Mutating a minibinder against a Nostoc pentapeptide repeat protein

The target was a pentapeptide repeat-containing protein from Nostoc sp.: MYLTVKSADSIFVSQQKISKQVADIKHLYLLKKSDKAHWDYLVLRNLSFIPDLSGADLSNKDISFRNLSRANLSNTNLRGANLSGSDLSYTNLSGADLMGANLLAANLTGAILTGADLTPLEIVNGRIVSFSKTDLSHAKLVGATAEGIDFDRAILFQTIMPNGVTKRNYY

The starting design was an 84-residue minibinder: MLEELRRVYEELKRVIETDPLATPEERIQLKLFERAVREQERALEEAERRGNELLVEVALANARRTAEIYKGFIEGIKREQAAR

Predicted complex (target, then binder):
Amino acid sequence: MYLTVKSADSIFVSQQKISKQVADIKHLYLLKKSDKAHWDYLVLRNLSFIPDLSGADLSNKDISFRNLSRANLSNTNLRGANLSGSDLSYTNLSGADLMGANLLAANLTGAILTGADLTPLEIVNGRIVSFSKTDLSHAKLVGATAEGIDFDRAILFQTIMPNGVTKRNYY
Amino acid sequence: MLEELRRVYEELKRVIETDPLATPEERIQLKLFERAVREQERALEEAERRGNELLVEVALANARRTAEIYKGFIEGIKREQAAR
Repeated sequence: MYLTVKSADSIFVSQQKISKQVADIKHLYLLKKSDKAHWDYLVLRNLSFIPDLSGADLSNKDISFRNLSRANLSNTNLRGANLSGSDLSYTNLSGADLMGANLLAANLTGAILTGADLTPLEIVNGRIVSFSKTDLSHAKLVGATAEGIDFDRAILFQTIMPNGVTKRNYY
Repeated sequence: MLEELRRVYEELKRVIETDPLATPEERIQLKLFERAVREQERALEEAERRGNELLVEVALANARRTAEIYKGFIEGIKREQAAR
């Protein structure tokens, strides 16, 4: 246990913040080191398994077509990560760094993206990776940085946009 | 491609129903997958009826994602069966 002895309130808040920003080491190594079949079996066999990947560095990782539904990905470094085709429904992505991440055809239904950085990065030939074929139904993007994001190719049903406005009947 | 989704469902069904040691959680997943197949077939049909290209593309993406996840699940079950 890593603790700094300060005031009671400061210690409690710091302990909670550190706990939420530190991924479960076993879950992180499983995602990074196991093959997809082992991950899919574990997640689907145990309905109460909720991966804690908060604060992890997953930059530039290929985690496409992974079942990450309900996972805690808060404050995760996902810069340049390949999340295409992944199930990110009901994930906590608050504060995550998703700059340049590939979310093509991802399912973000119900995801919390509050304060996330979705700023696209220029990739080969100046193309911007966007939310094409991505389902953002019921997602919360309040306070997300989304400058330059092309939402025209995403489902925005009951989605709370970065400015707090709800898109209601987009499709 | 919903044919692939149906093929994956039938394979999971076979693997679970022929295993006398299949867990309740695995049996629940078979039921959840069956429901998901029906819902995704209906979603594609509705998207096609509406003539909405984006909804069709999302429905096909959903089906591909579901098939890939359950293919991994099936492989995991087979590995556990082989380890017995």

The site had a helical part, around target Ala37, Tyr41, Leu44 and Arg45, and a spread of loops carrying Leu47, Asn67, Asp87, Lys133 and Ile155. The binder laid its third helix across both parts, while its second helix met the target around Leu44 and Leu47. All structures and binding effects here were computed, and none was tested by experiment. Each variant was made from the best design so far, the parent sequence, and compared with it.

The first variant was L54M/E68R. Binder Leu54 had rested against target Arg153, Ala154 and Ile155, while Glu68 touched target Phe65 and made a backbone hydrogen bond to Lys36. Predicted binding was weaker. The methionine lost Ala154, the arginine lost the hydrogen bond, and several other contacts shifted, so either mutation could have been responsible.

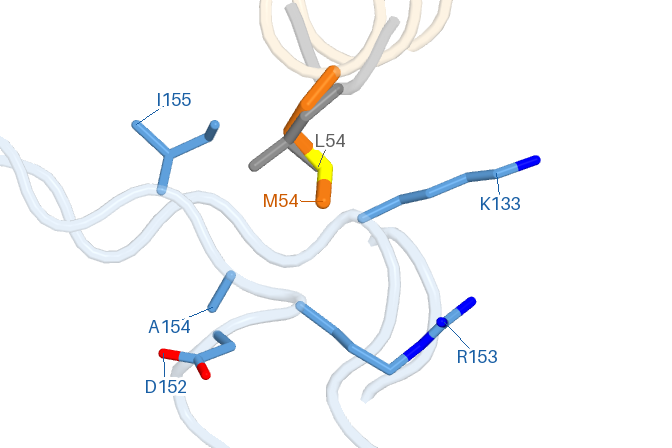
L54M is shown near target Arg153, Ala154 and Ile155, with the old side chain gray, the new one orange and target residues blue. Dashes in these pictures mark polar contacts in a single prediction; some don't hold up in repeat predictions, and the text doesn't count them.

In E26F/R65W, aromatic rings replaced binder Glu26, which hydrogen-bonded to target Tyr41, and binder Arg65, which lay along target Gly85 to Asp87 and bonded to the Ala105 backbone. Predicted binding became far weaker, and the binder could not be placed reliably. Tryptophan may have been a poor substitute for arginine among those polar loops, though neither mutation was tried alone.

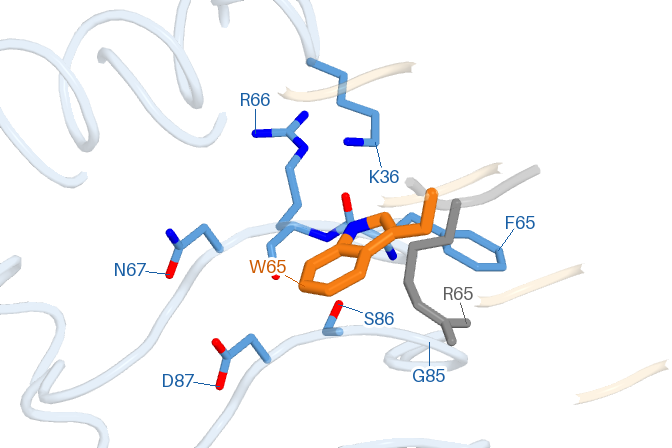
R65W is shown with target Gly85, Ser86 and Asp87.

G72A added a methyl group to binder Gly72, in the third helix, which only grazed target Ala37 and Asp40. This variant was predicted to bind much more weakly. With no dependable model of the complex, the contacts offered no explanation.

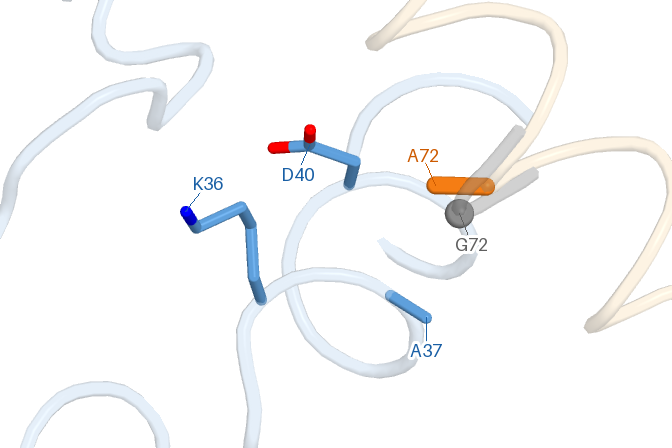
G72A appears beside target Lys36, Ala37 and Asp40.

T23Y/R64L changed binder Thr23, a loop residue just within reach of target Arg45, and binder Arg64, which leaned on target Phe65. Predicted binding was about the same, so the parent sequence stayed. The tyrosine settled against Arg45, which also gained a salt bridge to binder Glu25, and the leucine kept Phe65. Binder Leu55 lost target Tyr171, however, perhaps offsetting those gains.

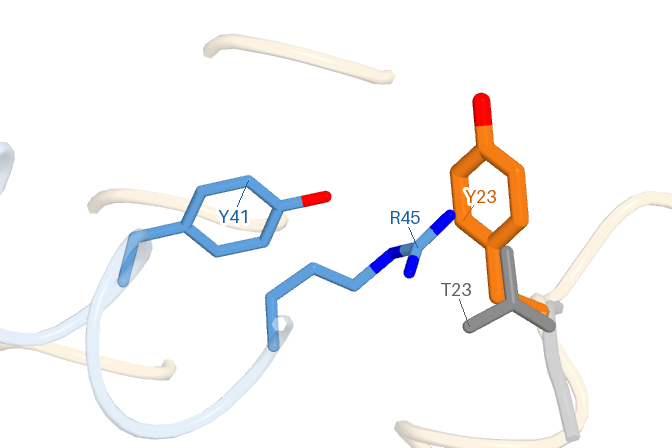
T23Y is drawn with target Tyr41 and Arg45.

L54E put a charge on the binder's third helix, where leucine had covered target Arg153, Ala154 and Ile155. The result was weaker predicted binding. The glutamate only brushed Ile155, and binder Glu57 lost its salt bridge to target Arg153. Despite the positive charges nearby, this patch seemed to prefer a nonpolar partner.

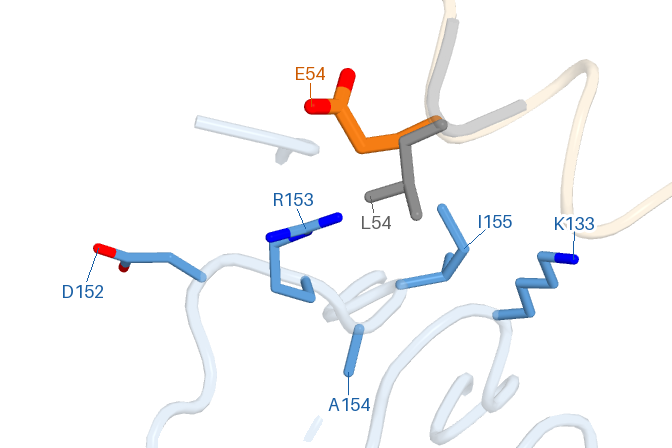
L54E is shown among target Lys133, Arg153 and Ile155.

F73K replaced binder Phe73, whose ring sat against Tyr41, Leu44 and Arg45 on the target's helical surface. Binding was predicted to be far weaker, and no trustworthy arrangement emerged. A flexible, charged lysine probably could not supply the ring's broad nonpolar face, and Arg45 may have repelled it.

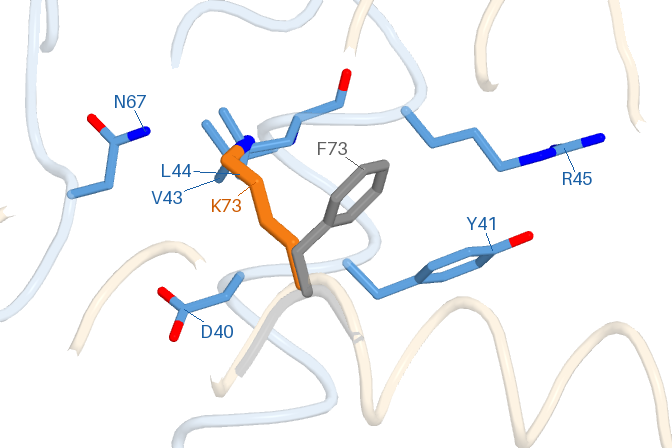
F73K is overlaid on the parent's pose, near target Tyr41, Leu44 and Arg45.

About a turn along the same helix, G76S altered binder Gly76, which lightly touched target Ala37 and Tyr41. Predicted binding weakened sharply, leaving the binder's position uncertain. Glycine lets helices approach closely, and there may have been no room for even a small side chain.

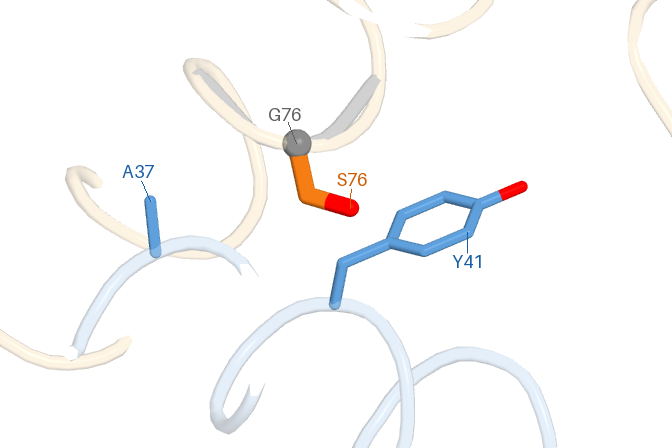
G76S is laid onto the parent's pose beside target Ala37 and Tyr41.

Next came Q29K/R79L. Binder Gln29, in the second helix, lay against target Leu44 and hydrogen-bonded to its backbone, while binder Arg79 formed a salt bridge with target Asp35. The pair gave much weaker predicted binding and no reliable complex. Two polar interactions were at stake together, so the cost could not be assigned to either.

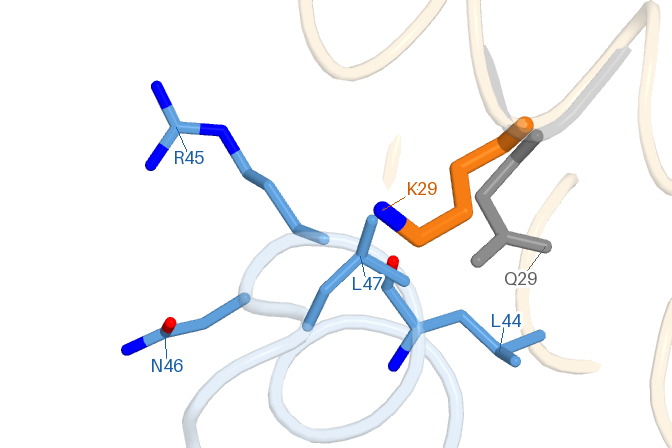
Q29K is superimposed on the parent's pose with target Leu44, Arg45 and Leu47.

Q29I changed only that glutamine, the binder's link to the backbone of target Leu44. Predicted binding was again far weaker, with no convincing placement. An isoleucine side chain cannot donate a hydrogen bond and branches close to the main chain, and either property could have mattered.

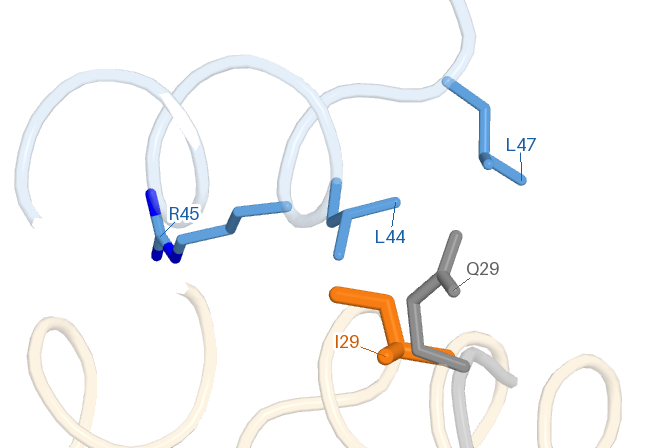
Q29I is set on the parent's pose near target Leu44, Arg45 and Leu47.

Q29L/I77E combined another replacement of the glutamine facing target Leu44 with a mutation of binder Ile77, which contacted target Tyr41. Modeled binding was much weaker, and the binding geometry was unresolved. Leucine also lacks a side-chain donor, although a new charge beside Tyr41 could have contributed.

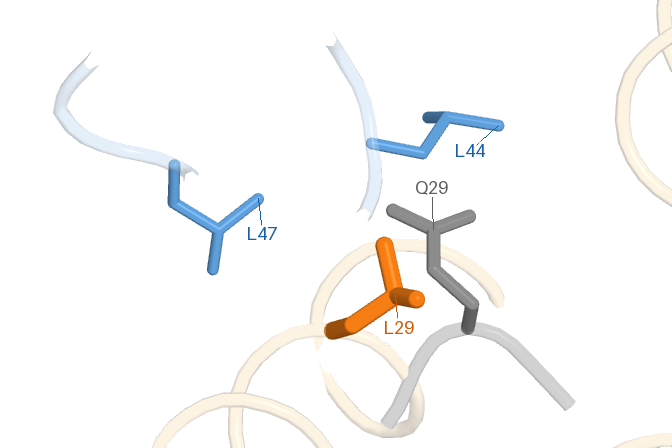
Q29L appears with target Leu44 and Leu47.

I69K/F73Y altered two residues on the binder's third helix. Ile69 had touched target Leu44 and Asn67, and Phe73 had met target Tyr41, Leu44 and Arg45. Predicted binding hardly moved, and the variant was not kept. The tyrosine preserved the ring's contacts and the lysine added target Asp40, but binder Glu25, Glu26 and Glu68 each lost an interaction. Set beside F73K, this suggested that an aromatic ring was what counted at position 73.

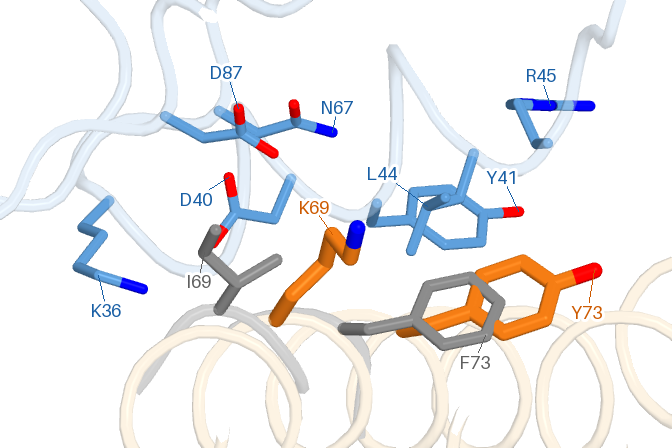
I69K/F73Y is shown with target Asp40, Tyr41, Leu44, Arg45 and Asn67.

R50H changed binder Arg50, in the second helix, which had only glancing contact with target Tyr171. Predicted binding was essentially unchanged, and the starting design remained the parent sequence. The histidine lay more fully against Tyr171, but that contact apparently added little.

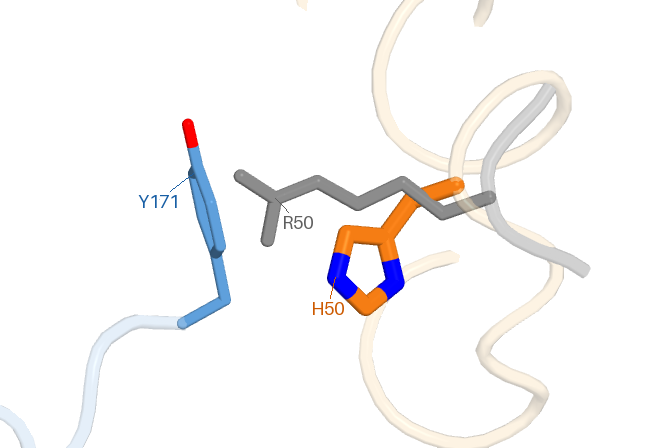
R50H is drawn beside target Tyr171.

L55K/V58A replaced binder Leu55, which touched target Tyr171, and binder Val58, which sat against target Lys133 and Ile155. Far weaker binding was predicted. The lysine scarcely reached target Tyr170 and Tyr171, the alanine kept only Ile155, and binder Glu57 lost its salt bridge to target Arg153. Thinning this nonpolar patch was the likely cause, though each mutation's share was unknown.

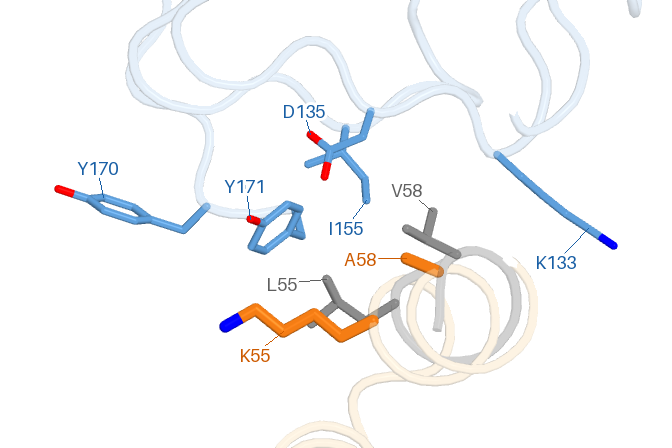
L55K/V58A appears with target Lys133, Ile155, Tyr170 and Tyr171.

G76I placed a branched side chain at binder Gly76, which had skimmed target Ala37 and Tyr41. Predicted binding proved much weaker, and the complex could not be modeled with confidence. Since polar serine and nonpolar isoleucine fared alike, lack of space was a likelier reason than polarity.

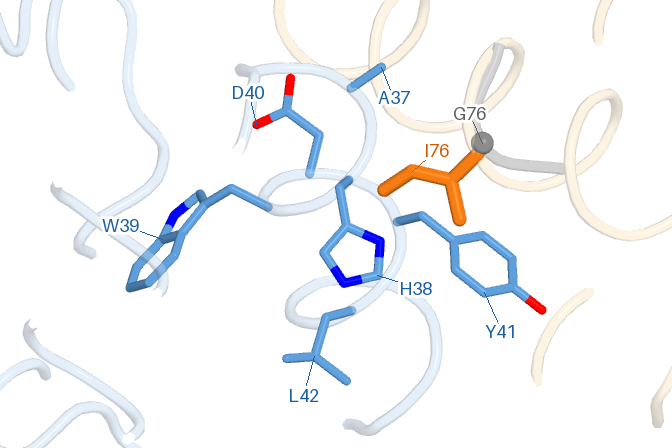
G76I is overlaid on the parent's pose near target Ala37, Asp40 and Tyr41.

E25D/I69Q shortened binder Glu25, which lay against target Arg45, and put an amide in place of binder Ile69, which contacted target Leu44 and Asn67. Predicted binding was stronger, and this variant became the parent sequence. The aspartate met target Leu47 and hydrogen-bonded to its backbone, while the glutamine kept Asn67 and bonded to target Asp87. Binder Arg65 also gained a bond to the backbone of target Gly85, although binder Glu26 lost its bond to target Tyr41. Better-matched polar contacts plausibly explained the gain, but neither mutation could be credited alone.

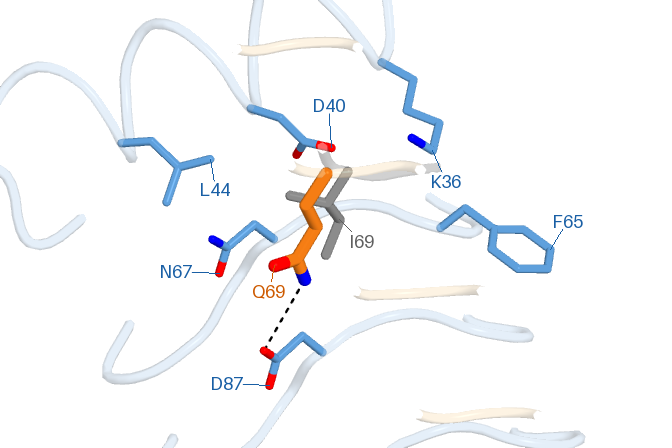
I69Q is shown with target Leu44, Asn67 and Asp87.

On that background, G72S changed binder Gly72, now in faint contact with target Ala37 and Tyr41. It made predicted binding stronger and was carried forward. The serine nestled against Ala37, perhaps filling a small gap. Size alone could not explain why alanine had fared so poorly here; the hydroxyl may have mattered, or the new parent sequence may have sat differently on the target.

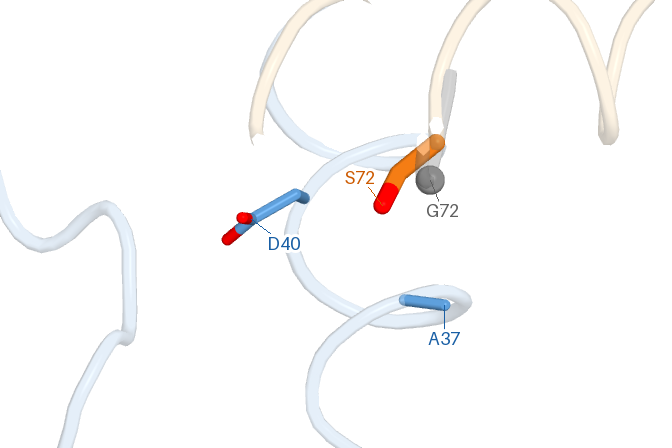
G72S appears beside target Ala37 and Asp40.

Q29R returned to binder Gln29, still touching target Leu44 and bonded to its backbone. Predicted binding held about level, and the glutamine was retained. Arginine reproduced both interactions, which supported the idea that a well-placed donor mattered here. Lysine can donate too, but it has a different geometry and had been tried alongside R79L in the earlier parent sequence.

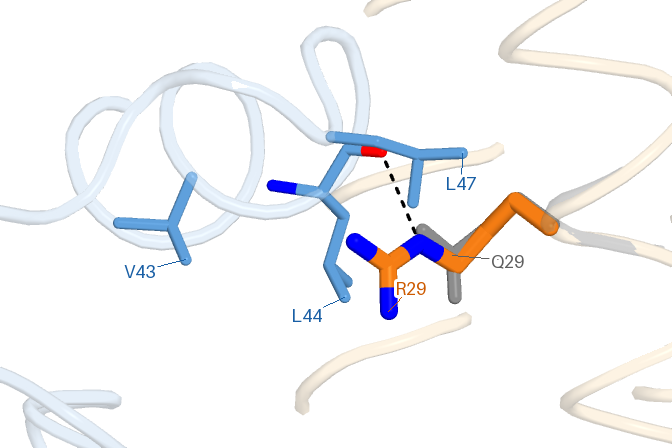
Q29R is drawn with target Val43, Leu44 and Leu47.

Y70W enlarged binder Tyr70, a third-helix residue resting on target Leu44. Predicted binding came out far weaker. The tryptophan still touched Leu44, and binder Gln29 even gained contact with target Leu47, so the contacts did not account for the loss.

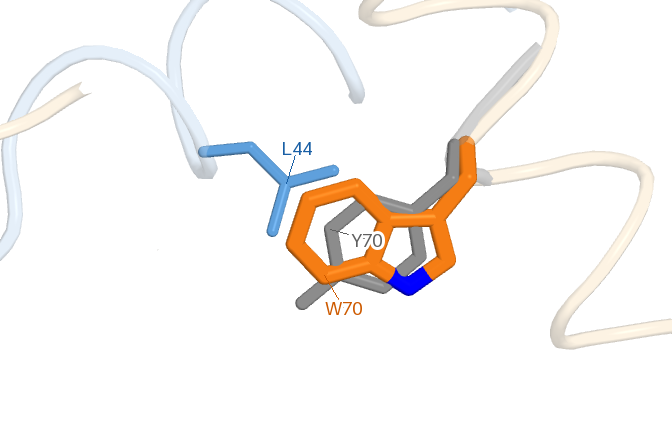
Y70W is shown beside target Leu44.

The best design overall carried E25D/I69Q/G72S, and its predicted binding was far stronger than the starting design's, with a confidently modeled interface: MLEELRRVYEELKRVIETDPLATPDERIQLKLFERAVREQERALEEAERRGNELLVEVALANARRTAEQYKSFIEGIKREQAAR

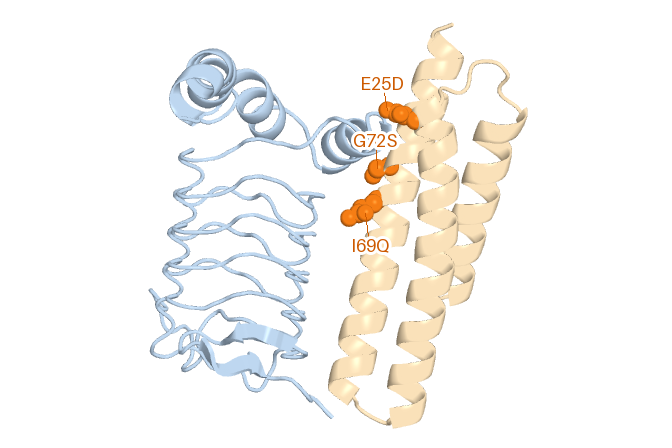
The whole final complex is shown with the target pale blue, the binder pale orange and the side chains that differ from the start as orange spheres.

So what did this target want from a binder? Against its helical surface of Tyr41, Leu44 and Arg45, the predictions favored an aromatic ring at binder position 73, tyrosine over tryptophan at 70, and glutamine or arginine at 29 to bond to the Leu44 backbone. Near target Ala37, they favored glycine at binder position 76 and, at least alongside E25D/I69Q, serine at 72.

Across the target's loops, the predictions favored two kinds of chemistry. One was hydrogen bonding, from binder Asp25 to the backbone of target Leu47, from binder Gln69 to target Asp87, and from binder Arg65 to the backbones of target Gly85 and Ala105. The other was a nonpolar cluster, binder Leu54, Leu55 and Val58, around target Ile155.

The predictions argued against charging or trimming that cluster, putting lysine at binder position 73, adding a side chain at 76, or removing the donor at 29. Extra contact from binder positions 23 and 50 brought no clear benefit, so a new contact in a model was not enough to make predicted binding stronger.